Biochemist: The target is YvdT, a putative HTH-type transcriptional regulator from Oceanobacillus: MARISNKKELILESAYQIFKEKGLEDTRVSQIVKKAGIAQGTFYLYYNSKMDVLPDLAQQIISNYTQYLTEHGDIEAGLDANLRLAIDRIFEVNQEDRTIPSIVYAGITRSGDIDKWKVIYRPLYDLIADYLKAAKANGEIREDIHPDYYSEFVISLIESTARGLILFQHSPEEVEKYKEELSSFILNAVSWTPIKVI

The starting nanobody, numbered sequentially like the target, is: QLQLVESGGGLVQPGGSLRLSCAASGFFIFLFSMAWVRQPHGKGLEYIATIEFLGDYIMYSDSVKGRFTISRDNAKNTLYLQMNSLKPEDTAMYYCARLSVAGNTYELDYKGQGTQVTVSS

Predicted complex (target, then binder):
Amino acid sequence: MARISNKKELILESAYQIFKEKGLEDTRVSQIVKKAGIAQGTFYLYYNSKMDVLPDLAQQIISNYTQYLTEHGDIEAGLDANLRLAIDRIFEVNQEDRTIPSIVYAGITRSGDIDKWKVIYRPLYDLIADYLKAAKANGEIREDIHPDYYSEFVISLIESTARGLILFQHSPEEVEKYKEELSSFILNAVSWTPIKVI
Amino acid sequence: QLQLVESGGGLVQPGGSLRLSCAASGFFIFLFSMAWVRQPHGKGLEYIATIEFLGDYIMYSDSVKGRFTISRDNAKNTLYLQMNSLKPEDTAMYYCARLSVAGNTYELDYKGQGTQVTVSS
């Protein structure tokens, strides 16, 4: 059976498998190139370090969230339903593969190319913004909501919470409680409420 | 717990069709190269179709090329094999498999329990 000879794809798939086996910190470029069956010099034609691999892996993960929500979401179902779907998917992916929060977090914080990071997240932010825009148009949420800003807040909260649950090793019951509370927190932050404190 | 569960096998006449499904749990198929392999009774495993990690590149063995189609639905975490123009020599246990890179080749990382396909008059 003939293998695709795309060196970049070979590096990425090999890097992910080594990260899963050894963790990000214990992975060396020598291990990646050995698994890929390439020379170490070939790796450096594409990437300066193992850390420069992470944005391309993060793109695979983040684009999967967008694809999932596009296929299973329904803008007519309302913000609550679509928000819960996003929370459920992102939590599920991070919990089933503990290397994923490391890849995404380090990819965002350690990449040397902020423009690449913007491209990775833009489709997901735009999708969440569309849910917020529809909710705003239907009177479901406050008129002062800025969907383009709030979409980033929403995704950031979901990912940060999912990562925290891995770090502190919460039980499945605790995870379900965090999903419920996070959904409630976000919905209450954007819903119409009388101001009583002022 | 990692699992691959195949379904859709059965008895079919020559020239017929079957669609196999593989439900994955404990991991996400969009992060792995995946394959269908088969084992005729008393024989070794044969790789018949592969779908690669990035770019969804597809490879077939010569024995099934043009008759079988591998696909996956990453949102449902499910791998498929559409089998058309079935022949008696296609009779085998069919397995869904997760692949690992080993040099410039694939090795079998995990394999399901299988589903039997029998092509007979």
């Amino acid at each position: 059976m003939a293998r695709i000879s795309n060196k970049k794809e070979l590096i990425l798939e090999s890097a992910y498998q080594i990260f899963k086996e050894k963790g990000l910190e214990d992975t060396r470029v020598s291990q990646i190139v050995k698994k890929a069956g390439i020379a170490q010099g070939t790796f450096y034609l594409y990437y300066n370090s193992k850390m420069d691999v992470l944005p391309d892996l993060a793109q695979q993960i983040i684009s999967n969230y967008t694809q999932y929500l596009t296929e299973h979401g329904d803008i007519e179902a309302g913000l609550d339903a679509n928000l819960r779907l996003a929370i459920d998917r992102i939590f599920e992916v991070n919990q089933e593969d503990r290397t994923i929060p490391s890849i995404v977090y380090a990819g965002i914080t350690r990449s040397g190319d902020i423009d690449k990071w913007k491209v990775i997240y833009r489709p997901l932010y735009d999708l969440i913004a569309d849910y917020l825009k529809a909710a705003k148009a239907n009177g479901e949420i406050r008129e002062d909501i800025h969907p383009d800003y709030y979409s980033e807040f929403v995704i950031s909260l979901i990912e940060s919470t999912a990562r925290g649950l891995i770090l502190f090793q919460h039980s499945p019951e605790e995870v379900e409680k965090y999903k419920e509370e996070l959904s409630s927190f976000i919905l209450n932050a954007v819903s119409w409420t009388p101001i009583k404190v002022i | 717990q990692l699992q691959l569960v195949e379904s859709g096998g059965g008895l079919v006449q020559p020239g017929g069709s079957l669609r196999l499904s593989c439900a994955a749990s404990g991991f996400f198929i969009f992060l792995f190269s995946m394959a269908w392999v088969r084992q005729p009774h008393g024989k070794g495993l044969e790789y018949i179709a592969t779908i690669e990690f990035l770019g969804d590149y597809i490879m077939y063995s010569d024995s099934v090329k043009g008759r079988f189609t591998i696909s996956r639905d990453n949102a449902k975490n499910t791998l498929y094999l559409q089998m058309n123009s079935l022949k008696p020599e296609d009779t085998a246990m069919y397995y869904c498999a997760r692949l690992s890179v080993a040099g410039n080749t694939y090795e079998l990382d995990y394999k399901g329990q299988g589903t039997q396909v029998t092509v007979s008059s």

Structural biologist: All structures and outcomes here are computed rather than measured, so real binding may differ.

Biochemist: The first design combines F53N, L54N and N104W. Binder F53 rests against target L12, E13 and L57, L54 against target E9 and Q60, and N104 grazes target R3 and A36. What happens?

Structural biologist: It underperforms the starting baseline in silico and cannot be placed reliably. Losing two hydrophobic side chains may matter, but the replacements aren't separated.

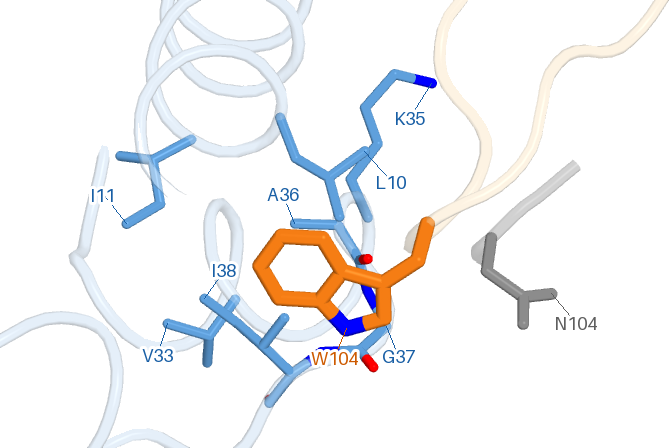
N104W overlaid on the baseline pose near target K35, A36 and G37, with the old side chain gray, the new orange and target residues blue. Throughout, dashed lines are the polar contacts of just the one model drawn; the discussion ignores those that don't recur across predictions.

Biochemist: What about F28T, F30I and F53L? Binder F28 lies against target E92, V93 and E96, and F30 against target Q60, I61 and N64.

Structural biologist: Together they are predicted to destabilize the complex. The pose is uncertain; perhaps smaller side chains cannot cover what three rings did.

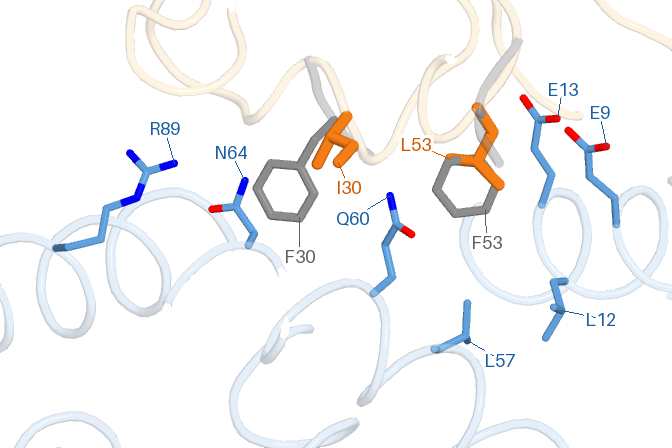
F53L and F30I overlaid on the baseline pose near target L12, L57, Q60 and N64.

Biochemist: And F53E alone, replacing the ring on target L12, E13 and L57?

Structural biologist: It underperforms in silico, with no dependable pose. A carboxylate probably suits neither the leucines nor the acidic E13.

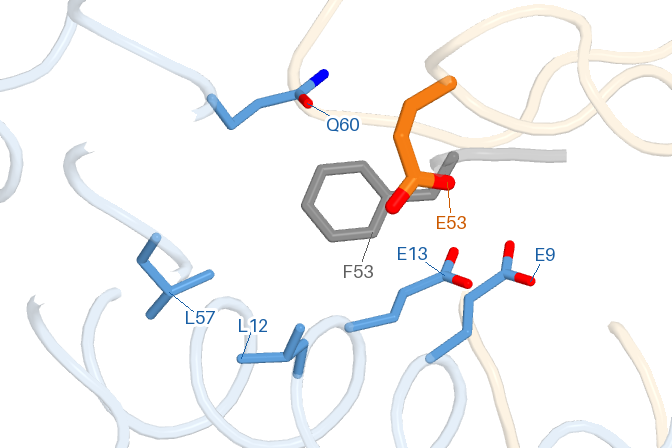
F53E overlaid on the baseline pose near target L12, E13 and L57.

Biochemist: How does the uncharged F53N fare on that same patch?

Structural biologist: It too is predicted to destabilize the complex, leaving the placement unclear. That suggests losing the hydrophobic ring is costly even without added charge.

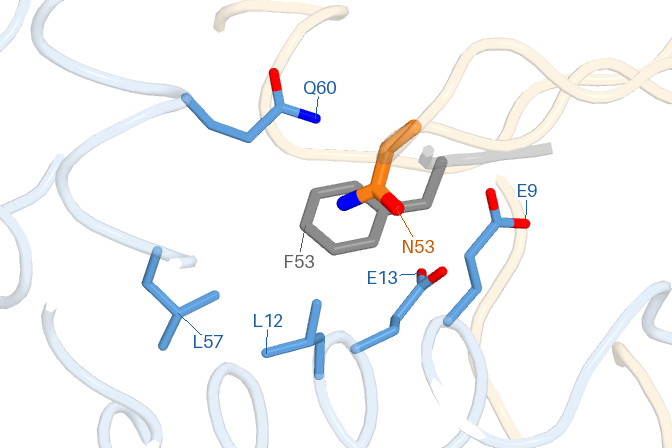
F53N beside target L12, E13 and L57.

Biochemist: Next is N104V, where the asparagine only brushes target R3 and A36.

Structural biologist: This design underperforms in silico and has no trustworthy pose. Such faint original contacts don't explain why.

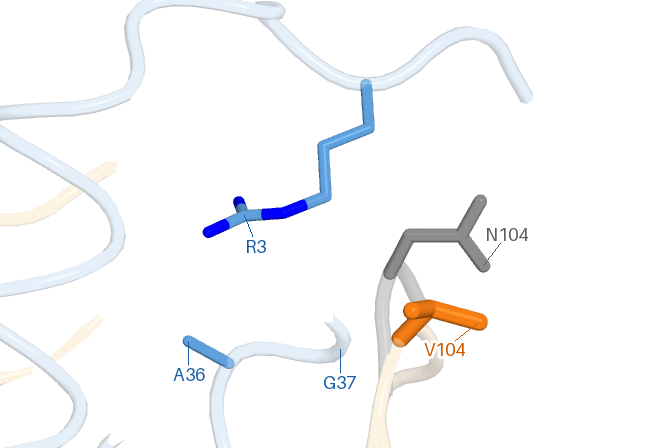
N104V overlaid on the baseline pose near target R3, A36 and G37.

Biochemist: Now F28Y, E52S and Y57E. Binder F28 covers target E92, V93 and E96; E52 touches target I4 and sits near E9, which binder Y57 grazes.

Structural biologist: The combination outperforms in silico and becomes the baseline. Binder Y28 adds target R89 and a hydrogen bond to E92, S52 hydrogen-bonds to target E9, and E57 bonds to the target's loop at S5 and N6. Trading charge repulsion for a hydrogen bond at 52 plausibly helps, although E57 also lies near target E9, and no replacement can take sole credit.

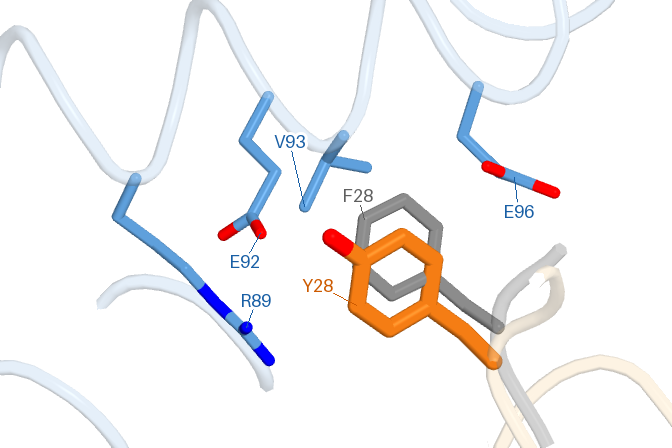
F28Y beside target R89, E92, V93 and E96.

Biochemist: What of S52N, L54S and T105W? Binder S52 bonds to target E9, L54 contacts target E9, L12 and Q60, and T105 skims target M1, A2 and I4.

Structural biologist: They are predicted to destabilize the complex. Binder W105 settles against the target's first three residues and S54 bonds to target E9, but the hydrogen bond from 52 and the leucine's packing disappear. Those losses may outweigh the gains.

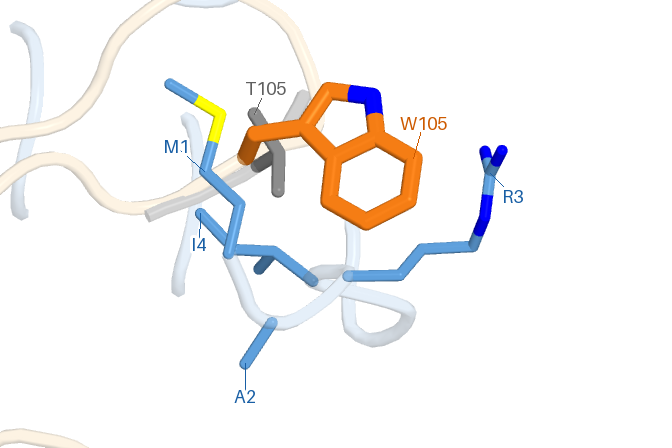
T105W beside target M1, A2, R3 and I4.

Biochemist: Consider V101P, G103F and Y106T. Binder V101 touches target I4, L10 and E13; its backbone and G103's bond to target K35, and Y106's to target A2.

Structural biologist: The design underperforms by a wide margin in silico, with no reliable placement. Proline lacks an amide hydrogen and phenylalanine needs far more room than glycine, so the loop's backbone bonding may be disrupted.

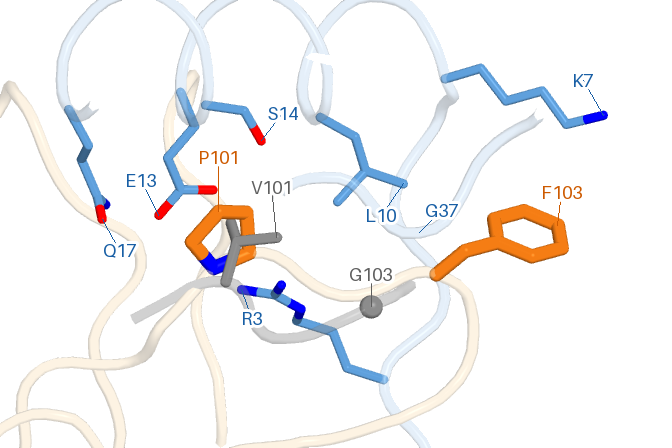
V101P and G103F near target L10, E13, Q17 and G37.

Biochemist: And T105Q, at the threonine skimming target M1, A2 and I4?

Structural biologist: Predicted stability is essentially unchanged, so the baseline stays. Glutamine touches the same residues just as lightly, suggesting a peripheral position.

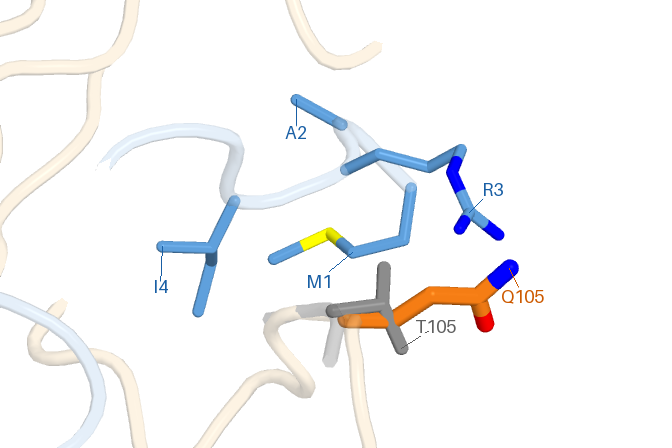
T105Q beside target M1, A2 and I4.

Biochemist: What does S52T do, given serine's hydrogen bond to target E9?

Structural biologist: It roughly matches the baseline in silico and isn't carried forward. Threonine keeps that bond, so the shared hydroxyl is probably what counts.

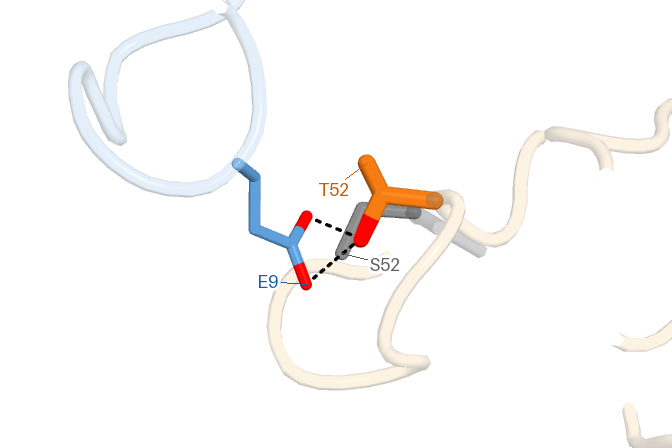
S52T beside target E9.

Biochemist: Then L31R, L99M and A102V. Binder L31 leans on target Y16, while L99 and A102 graze target E13 and K35, respectively.

Structural biologist: These are predicted to destabilize the complex greatly, and no clear pose emerges. Putting a charge into a hydrophobic contact at 31 is one possible cause, though it isn't isolated.

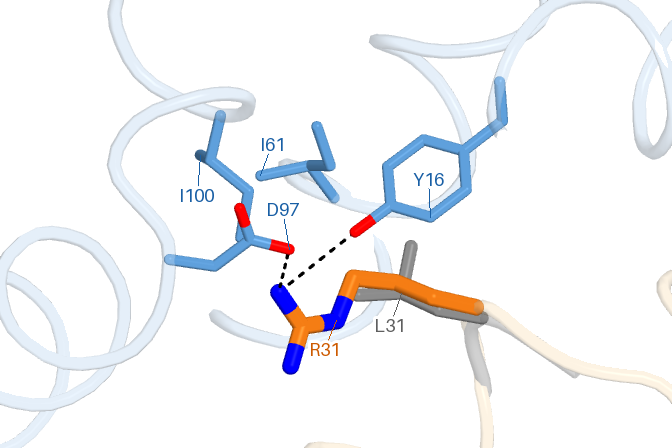
L31R among target Y16, I61, D97 and I100.

Biochemist: How about F32R, where the ring lightly touches target E13 and Y16?

Structural biologist: It is predicted to stabilize the complex and joins the baseline. Arginine only brushes target E13 and Q17. Elsewhere, binder F53 gains a backbone hydrogen bond to target E9, and Y28 loses target R89. Positive charge may suit this acidic neighborhood, but no salt bridge appears.

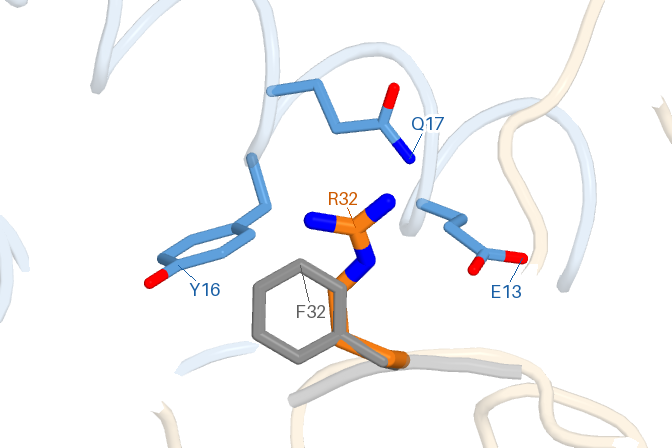
F32R beside target E13, Y16 and Q17.

Biochemist: Next come S52K, E57R and L108D. Binder S52 bonds to target E9 and E57 to target S5 and N6; L108 has no consistent contact.

Structural biologist: In silico, this underperforms severely, and its placement is unresolved. Despite the acidic target E9 nearby, long basic side chains may be unable to reproduce those close hydrogen bonds. L108D could also contribute.

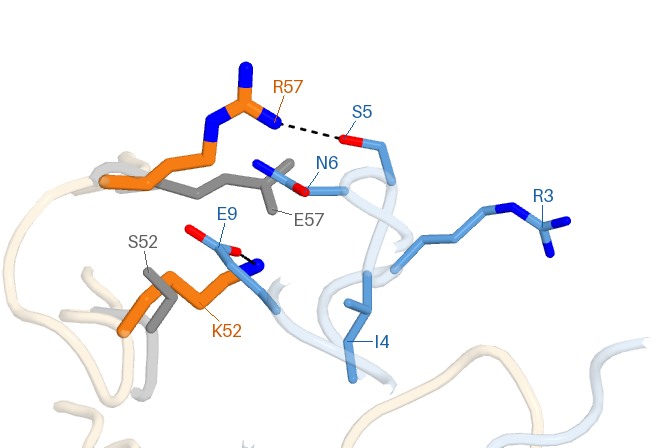
E57R and S52K near target S5, N6 and E9.

Biochemist: What about F30N? The ring lies along target Q60, I61 and N64, with a backbone bond to Q60.

Structural biologist: It comes out about level in silico, so F30 stays. Asparagine keeps the backbone bond and adds hydrogen bonds to target N64 and the Q60 backbone, which may offset the lost packing.

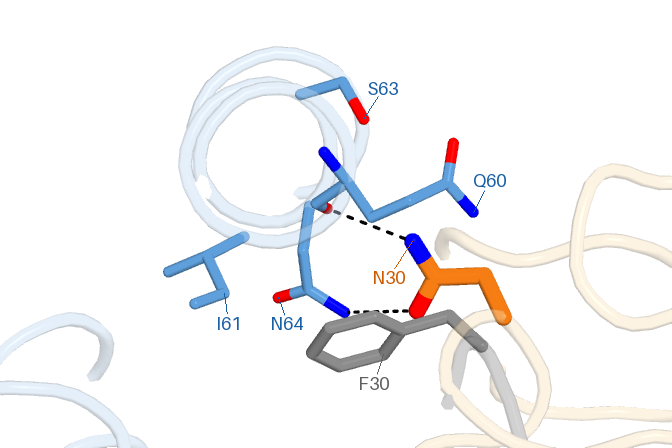
F30N beside target Q60, I61 and N64.

Biochemist: And Y28F, returning to the starting residue? The tyrosine now contacts target V93 and E96.

Structural biologist: This design outperforms in silico and becomes the baseline. Phenylalanine reaches target R89 and E92 as well. The tyrosine's bond to target E92 is already absent in the previous baseline, so shedding the hydroxyl may let the ring sit more snugly.

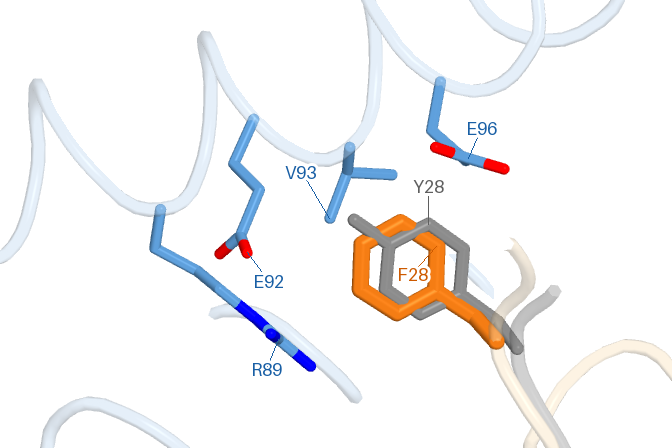
Y28F beside target R89, E92, V93 and E96.

Biochemist: What happens with F53P? Here the ring contacts target L12, E13, Y16 and L57.

Structural biologist: A large destabilization of the complex is predicted. Proline retains only target E13, and neighboring binder L54 loses its packing against target E9 and L12. As with glutamate and asparagine, the missing aromatic surface probably matters, and proline may also distort the loop.

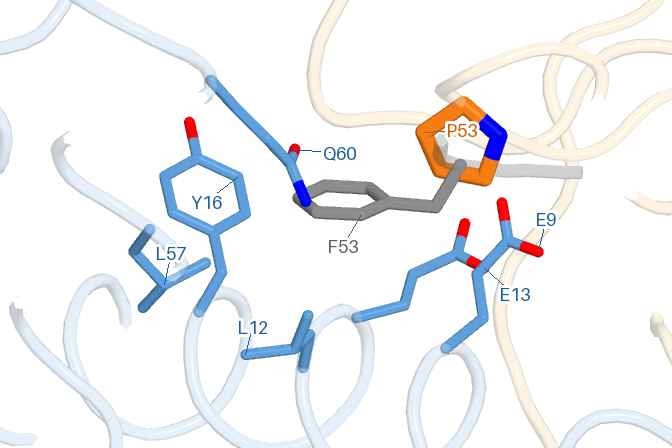
F53P among target L12, E13, Y16 and L57.

Biochemist: And T50V, where threonine rests against target M1?

Structural biologist: There is no appreciable change in silico, and T50 stays. The similarly shaped valine also touches target M1, so the hydroxyl seems dispensable.

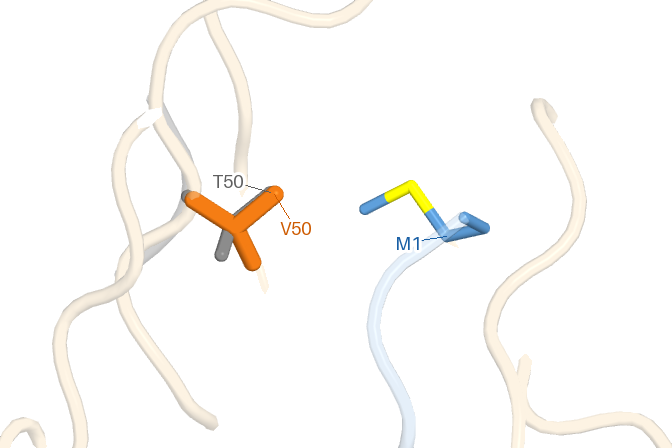
T50V beside target M1.

Biochemist: Which design ranks highest overall?

Structural biologist: The one carrying F32R, E52S and Y57E, which far outperforms the start in silico, with a moderately confident predicted interface: QLQLVESGGGLVQPGGSLRLSCAASGFFIFLRSMAWVRQPHGKGLEYIATISFLGDEIMYSDSVKGRFTISRDNAKNTLYLQMNSLKPEDTAMYYCARLSVAGNTYELDYKGQGTQVTVSS

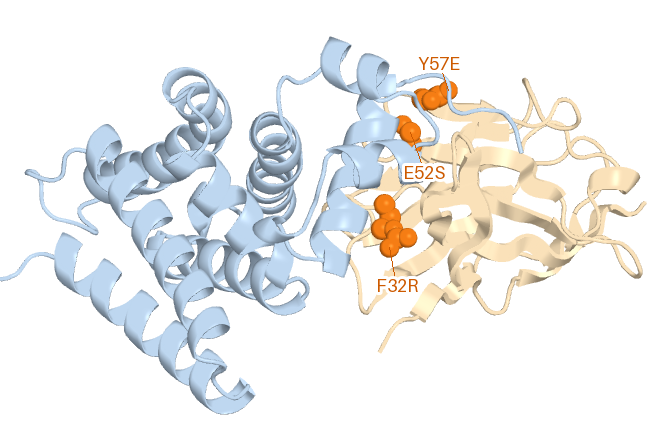
The whole final complex, with the target pale blue, the binder pale orange and side chains differing from the start as orange spheres.

Biochemist: So what does this target want from a binder?

Structural biologist: The predictions favor phenylalanine at binder 53, covering target L12, E13, Y16 and L57, and at 28, against the target helix from R89 to E96. They favor a small hydroxyl side chain at 52 for target E9, alongside glutamate at 57 for target S5 and N6, and arginine over phenylalanine at 32. Binder leucines 31 and 54, and the V101 and G103 backbone bonds to target K35, look worth preserving, though that evidence comes from combined replacements.

Binder position 30 accepts either phenylalanine's packing or asparagine's hydrogen bonds, while 50 tolerates valine and 105 glutamine. The predictions disfavor glutamate, asparagine or proline at 53 and valine at 104. Less certainly, they argue against arginine at 31, long basic residues at 52 and 57, and proline or added bulk in the loop at 101 and 103.